Shaping a minibinder against an L,D-transpeptidase

A surface that mixes oily and charged groups poses a double problem: a binder has to cover the nonpolar side chains while finding partners for the polar groups it takes out of water. This site on an L,D-transpeptidase from Pseudonocardiaceae was such a surface, with phenylalanine, methionine and tryptophan on its strands and histidines, charged residues and exposed backbone in the neighbouring loops.

Target sequence, possibly a single domain of the enzyme: MGRHQKHSDRRVTRALLTGSAVGVGVLQAAVPALAAPAAPPPAPAPAAAPAPATGPAKAPCEAAAKACVSISQQKAWLTDGKGNVTRGPVTVTTGGPGNETPQGVFHVMWKDQYHHSREYNQAPMPYSVFFAPGDAFHGGSLQRASAGCVHLGDEDSKAFFNYLQVNDEVQVLP

Starting minibinder, 67 residues: QLSPKEIKKLLEKEFKEYMKENKKSLSKEEIKGLKKGKKAFRKFIVQNPGQEDFLLKQIKKFFKDSY

Here is the predicted structure of the unmutated complex.
């Protein structure tokens, strides 16, 4: 009954669409990657398929990552920023159609151990680690696609929360 | 195309309206978290210039609080 989804979506959507006038704004200092301030690779270069690193001792992300997500594998890893896996692969779920988890290079923005989703009826998001506005790792169901966050099992969500610090690099691969 | 300053201004406008409409139904902790998240988002905007489409999408997701 008290859902505000339609109201918020309409206002934000309307204002943003008015501001979306055609233009290619490229700043050399602003890498088009959708992530935090790291110098990410060129924006969605389909040619930059991730190098497969499929063994148990390897994650598929570049060495600088502290957290690595493979959307296609539905797996995540904690890594040491030098290419070594410290935890994982662990099973995750990511955003479903229309609510896809953003891909690219990000950095941890903030953390909230006892976060709750406002849109989804105060659903708990325990051990939240935000890497983009509105998208986080957190404890959640592994049986269904999320609304954009990366869901982890309970023990893994604690481990990710305790390991990751603000500004740690998070890579999200297709 | 919006500059980082204009995108921050839009975020502040949307935050003000969201608070006006929702403050009575939010707990103290939720309000504190929203303010903290907005501060982090303002930093994120400055750190990601030239990403207008993504930033505008994430303004929507910020208030939806993806799950």

Every structure, outcome and effect on binding described here was predicted by computation, and none was measured.

The starting binder met the target mainly through its second and third helices and its C-terminal tail. Each step made one change to the parent, meaning the best design up to that point. All changes were in the binder, and all residues numbered above 67 belonged to the target.

The first step was p.Gln58Leu, in helix 3. The glutamine had rested against target Pro133 and hydrogen-bonded to its backbone and to Asp135. The variant came out behind in the prediction and was dropped. It could not be placed reliably on the target, so its contacts were unknown, but a leucine side chain cannot form hydrogen bonds, which suggested that this position needed a polar group.

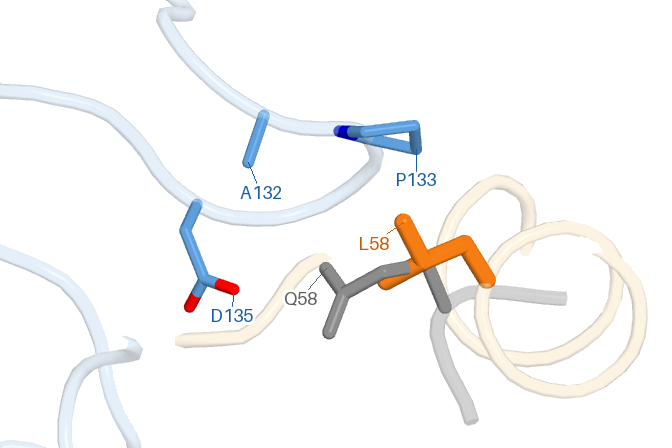
The p.Gln58Leu change, with the old side chain in gray, the new one in orange, and target Ala132, Pro133 and Asp135 in blue. Only one of the repeated predictions is pictured each time, with dashes for its possible hydrogen bonds; the text counts only contacts that most of the models share.

In the same helix, p.Phe54His replaced a ring that lay against target Pro102 and Phe106. The prediction put this design behind the parent. No dependable arrangement of the complex emerged, leaving only the inference that a smaller, more polar ring suited those nonpolar neighbours less well.

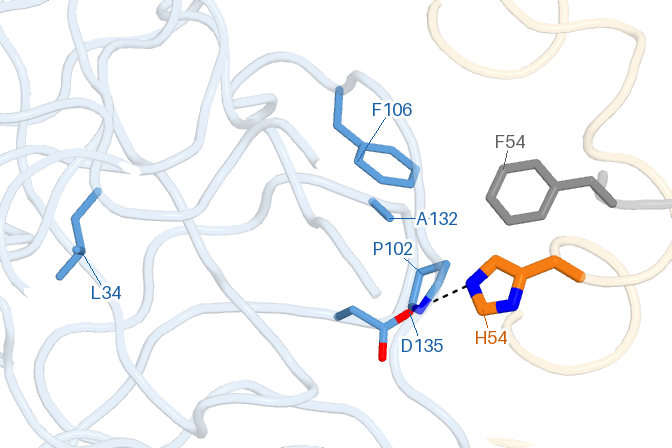
The p.Phe54His change, shown with target residues including Pro102, Phe106 and Ala132.

With p.Gly33Ser, a side chain was added in helix 2 where glycine had only grazed target Trp110. This design came out far ahead in the prediction and became the parent. Ser33 hydrogen-bonded to target Asp112 and His115, and the binder shifted, with its Lys36 now bonding to the backbone of Lys111 and its Tyr67 touching His151. The small hydroxyl probably supplied a polar anchor for helix 2, and serine may also have steadied the helix relative to flexible glycine.

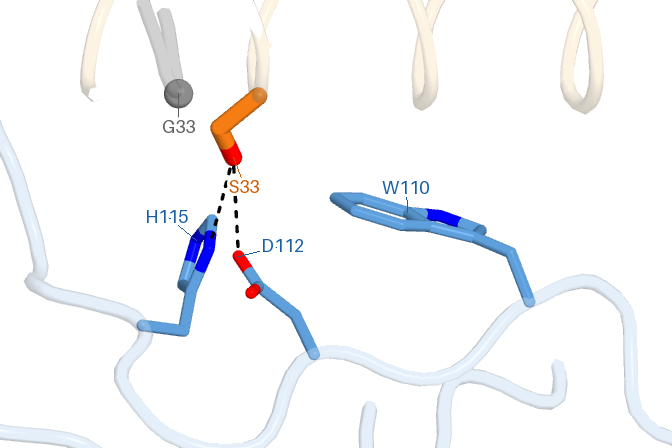
The p.Gly33Ser change beside target Trp110, Asp112 and His115.

Further along helix 2, p.Ala40Asn altered a residue whose methyl group sat against target Met109 and Trp110. It fell behind in the prediction. Asparagine touched the same residues, while binder Gln58 moved its hydrogen bond from the backbone of Pro133 to that of Gly134, and binder Tyr67 left His151. A larger, polar amide was probably a poor match for this nonpolar spot.

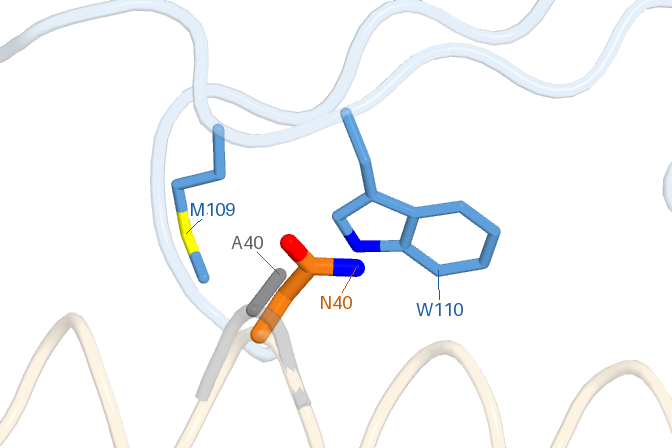
The p.Ala40Asn change with target Met109 and Trp110.

The change p.Phe54Pro returned to the helix 3 phenylalanine, which in this parent contacted target Pro46, Pro102 and Phe106. The result was far behind in the prediction. Proline made no lasting contact with the target, and although binder Phe62 reached Pro133, binder Gln58 lost its hydrogen bond to that residue. The likely cost was the missing nonpolar ring, compounded by proline's tendency to disrupt a helix.

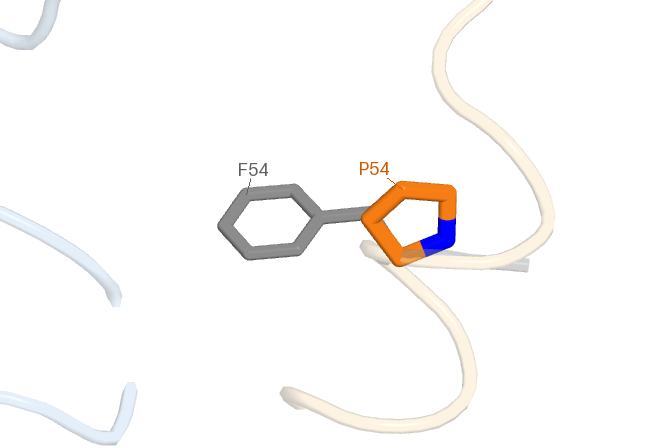
The p.Phe54Pro change, with the old binder overlaid on the new pose and no target residue near enough to draw.

Next came p.Gln58Arg, at the glutamine that bonded to the backbone of target Pro133 and to Asp135. Arginine came out ahead in the prediction and was carried forward. It preserved the Pro133 contacts and formed a salt bridge with Asp135. Binder Lys61 gave up its own bridge to that aspartate and bonded to the backbone of Ala147, while binder Ser66 gained hydrogen bonds to Asp135 and the Ala147 backbone. Taken with the leucine result, this suggested that position 58 needed a hydrogen-bond donor, preferably a positively charged one.

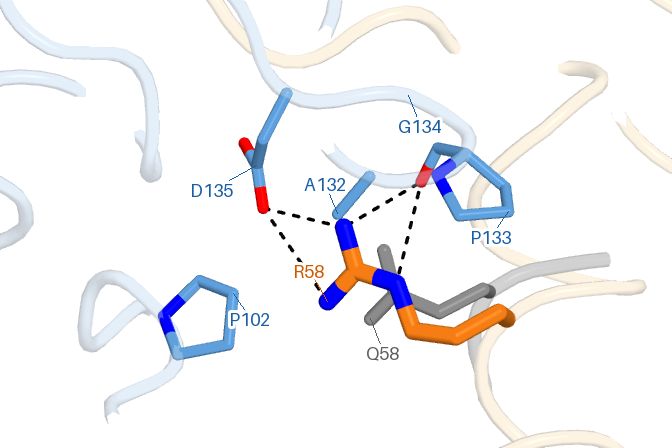
The p.Gln58Arg change among target Pro102, Ala132, Pro133, Gly134 and Asp135.

In helix 2, p.Phe41Trp enlarged a ring that leaned on target Pro133. The prediction left this variant far behind the parent. Tryptophan reached Met109 as well as Pro133, but the binder as a whole sat differently on the target. The bulkier ring probably did not fit the earlier arrangement, so an added local contact came at the expense of the wider interface.

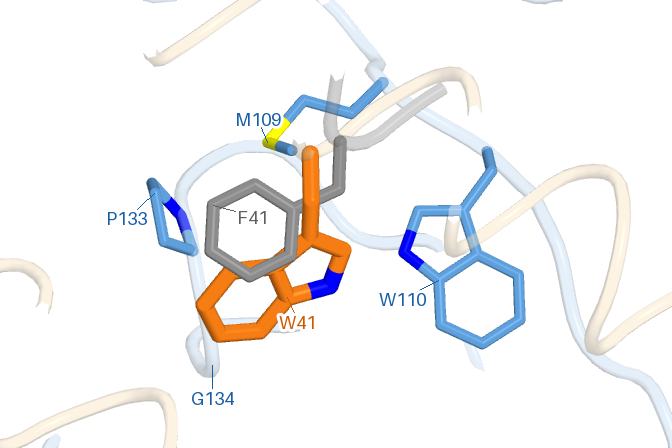
The p.Phe41Trp change near target Met109, Trp110, Pro133 and Gly134.

In the tail, p.Ser66Tyr replaced a serine that touched target Gly148 and hydrogen-bonded to Asp135 and the backbones of Gly134 and Ala147. This design came out far behind in the prediction. Tyrosine lay against His115 instead, the binder shifted, and its Asp65 lost hydrogen bonds to His115 and Ser117. The ring seemed too large for the space that serine had occupied, and probably disturbed its neighbour in finding room elsewhere.

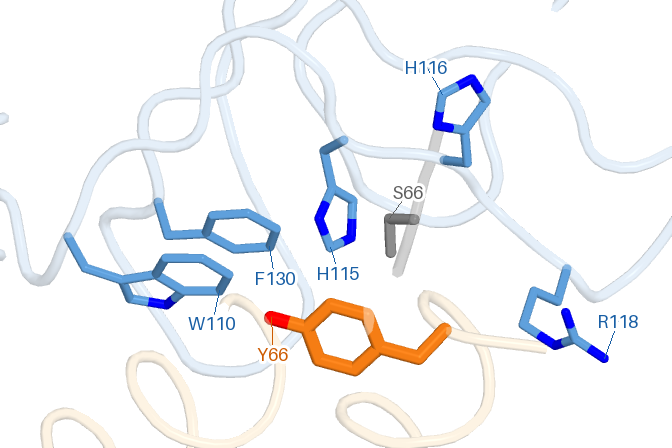
The p.Ser66Tyr change with target Trp110, His115, His116, Arg118 and Phe130, the old binder overlaid on the new pose.

The step p.Pro49Lys fell in the loop between helices 2 and 3, where proline had no consistent contact with the target. It finished ahead in the prediction and gave the new parent. Lysine made no consistent contact either, although binder Phe62 now met Pro133. The contacts did not clearly explain the gain; a more flexible loop may have let the helices settle better.

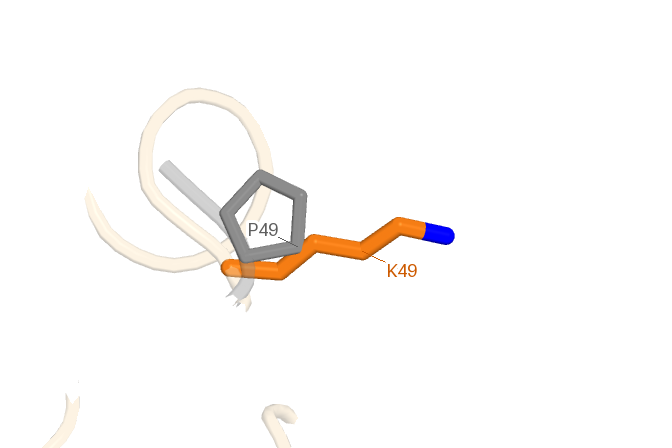
The p.Pro49Lys change, with no target residue close enough to show.

At the C terminus, p.Tyr67Pro removed a ring that contacted target Ser117, Tyr120, Ala123, Met125 and His138, on a residue whose backbone bonded to that of Ala147. Proline came out ahead in the prediction and was kept. It retained only the Ser117, Tyr120 and Ala147 contacts. Elsewhere, the backbones of binder Phe62 and Asp65 gained hydrogen bonds to Arg118, and binder Lys61 recovered its salt bridge with Asp135, while some contacts, including that of Phe62 with Pro133, lapsed. A compact, rigid end may have positioned the tail well enough to outweigh the lost packing.

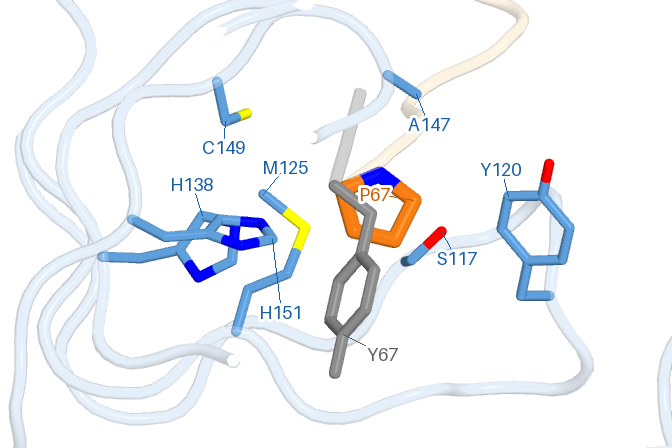
The p.Tyr67Pro change with target residues including Ser117, Tyr120 and Ala147, the old binder overlaid on the new pose.

The change p.Asp65Asn neutralized a tail residue that formed a salt bridge with target Arg118 and hydrogen bonds with His115, Ser117 and the Arg118 backbone. In the prediction it ended up behind the parent. Asparagine still bonded to His115 and Ser117 and added the backbone of His116, but it no longer engaged Arg118, and binder Phe62 lost its bond there too. Since the side chains are so similar in shape, the negative charge was probably what mattered.

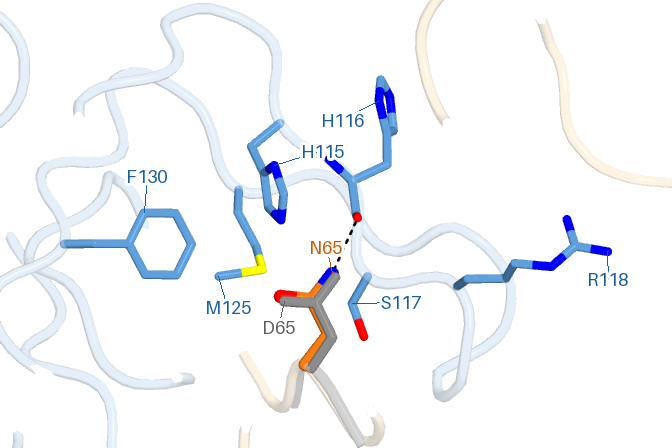
The p.Asp65Asn change beside target residues including His115, His116, Ser117 and Arg118.

Next door, p.Ser66Gly removed a side chain that by now hydrogen-bonded to target Glu119. The glycine design came out behind in the prediction. Gly66 only brushed Ser117, Tyr120 and Gly134, and the binder shifted: its Ser25 and Leu26 met Arg118, while its Leu34, Phe62 and Asp65 lost interactions with that arginine. With tyrosine apparently too bulky and glycine perhaps too mobile, a small polar residue seemed to suit the position best.

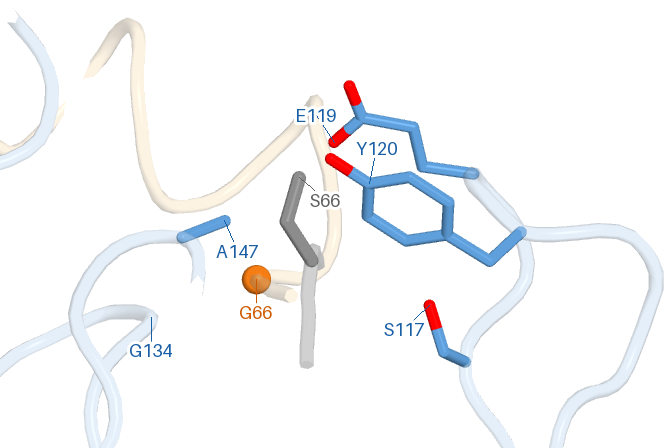
The p.Ser66Gly change among target Ser117, Glu119, Tyr120, Gly134 and Ala147.

With p.Asp65Glu, the acid that engaged target His115, Ser117 and Arg118 grew by a methylene group. The prediction placed it about level with the parent, so aspartate stayed. Glutamate kept the His115 hydrogen bond and the Arg118 salt bridge and also reached Met125, Phe130 and Gly134, while binder Lys36 lost its bond to Lys111. Set beside asparagine, this supported the view that charge mattered more than length here.

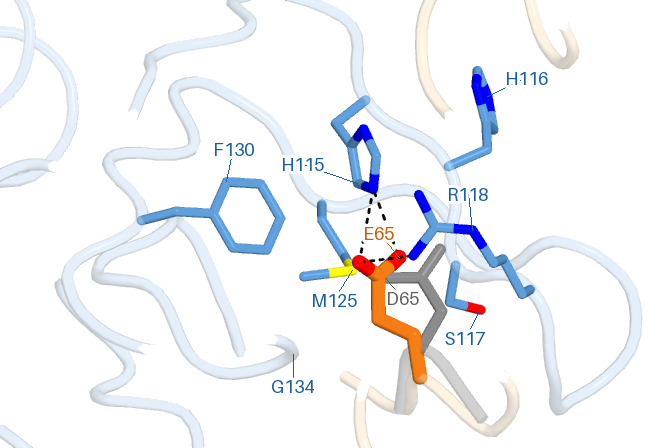
The p.Asp65Glu change with target residues including His115, Arg118, Met125 and Phe130.

Back in helix 2, p.Lys36Asn shortened a residue that lay along target Trp110 and bonded to the backbone of Lys111. It came out roughly even in the prediction, and the parent was retained. Asparagine still touched Trp110 but made no bond to Lys111, which implied that this bond and the lysine's charge contributed little.

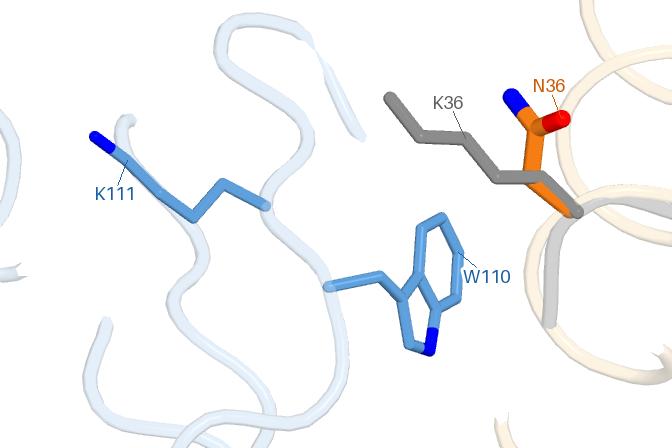
The p.Lys36Asn change next to target Trp110 and Lys111.

The step p.Phe44Val concerned a helix 2 ring that spanned target Phe106, Met109, Ala132 and Pro133. Valine landed behind in the prediction. It reached only Met109, the binder shifted, and its Asp65 lost the backbone-to-backbone bond with Arg118. Being nonpolar was apparently not enough without the size to cover this patch.

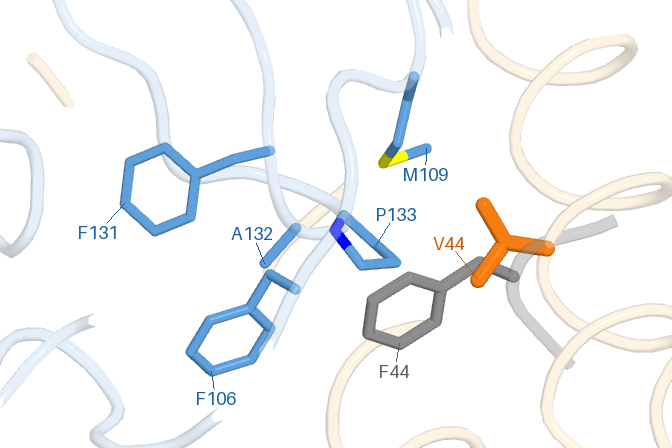
The p.Phe44Val change with target Phe106, Met109, Phe131, Ala132 and Pro133.

In helix 1, p.Glu14Ile replaced a glutamate that had no regular partner on the target. The prediction put the variant behind the parent. Isoleucine made only glancing contact with target Leu16, yet the binder moved, gaining some packing while losing hydrogen bonds to the backbones of Lys111, Arg118 and Ala147. Local contacts offered little explanation; the change may have acted through the binder's own fold.

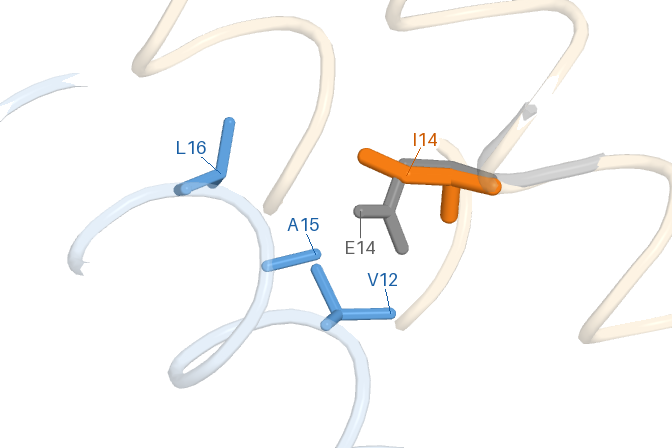
The p.Glu14Ile change with target Val12, Ala15 and Leu16, the old binder overlaid on the new pose.

The change p.Phe44Tyr added a hydroxyl to the ring covering target Phe106, Met109, Ala132 and Pro133. This design was about level in the prediction, and phenylalanine remained. Tyrosine lay against Met109 and Pro133 and hydrogen-bonded to the backbone of Phe131, while binder Gln47 bonded to Asn167. The new polar contacts may have offset the lost packing, and the contrast with valine pointed to a large ring as the useful feature.

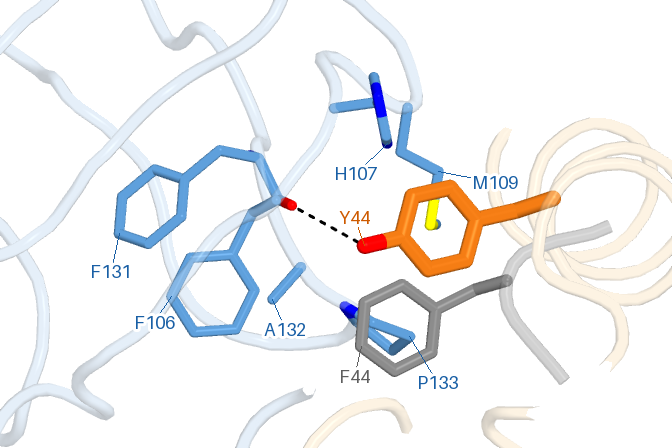
The p.Phe44Tyr change beside target residues including Phe106, Met109, Phe131 and Pro133.

At the tip of the tail, p.Pro67Ile replaced the proline that touched target Ser117 and Tyr120 and bonded through its backbone to Ala147. Isoleucine came out behind in the prediction and was not kept. It held the Ala147 bond and contacted Tyr120, Ala123 and Met125, but the binder lost the Lys61 salt bridge and the backbone bonds from Phe62 and Asp65 to Arg118. Those same interactions had appeared when proline replaced tyrosine, suggesting again that the shape of the tail counted for more than side-chain bulk.

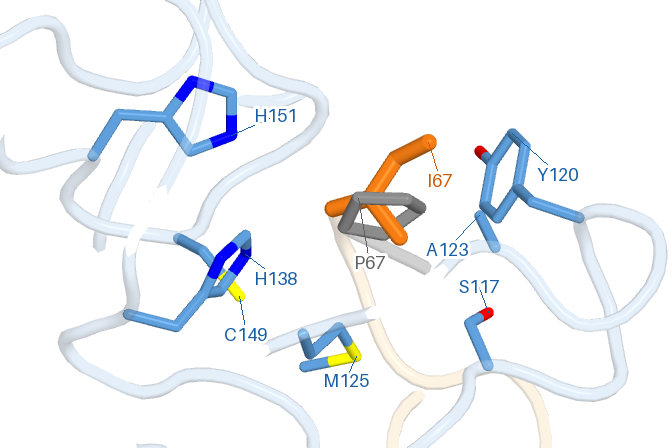
The p.Pro67Ile change among target residues including Ser117, Tyr120, Ala123 and Met125.

The best design overall therefore carried p.Gly33Ser + p.Pro49Lys + p.Gln58Arg + p.Tyr67Pro. It came out far ahead of the starting binder in the prediction, and its interface was modelled with confidence.

Final sequence: QLSPKEIKKLLEKEFKEYMKENKKSLSKEEIKSLKKGKKAFRKFIVQNKGQEDFLLKRIKKFFKDSP

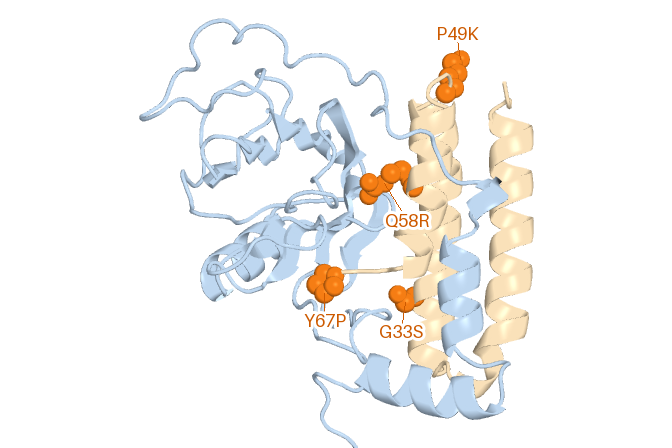
The whole final complex, with the target in pale blue, the binder in pale orange and the side chains that differ from the start as orange spheres.

Over the target's nonpolar patch, formed by Pro102, Phe106, Met109, Trp110 and Pro133, the predictions favored closely fitted hydrophobic side chains on the binder: alanine at 40, phenylalanine at 41 and 54, and phenylalanine or tyrosine at 44. Around that patch they favored matched polar partners, namely serine at 33 near target His115, arginine at 58 against Asp135, and either acid at 65 against Arg118. The tail did best with a small hydroxyl at 66 and proline at 67. Lysine was preferred to proline at loop position 49, for uncertain reasons, while position 36 accepted lysine or asparagine.

The predictions disfavored polar replacements at binder positions 40 and 54, proline within helix 3, oversized rings at 41 and 66, and cutting back the side chains at 44 and 66. They also went against a neutral amide at 65, leucine at 58 and isoleucine at 14 or 67. Overall, they favored side chains whose size and charge matched their neighbours on the target, and extra contact alone did not reliably improve predicted binding.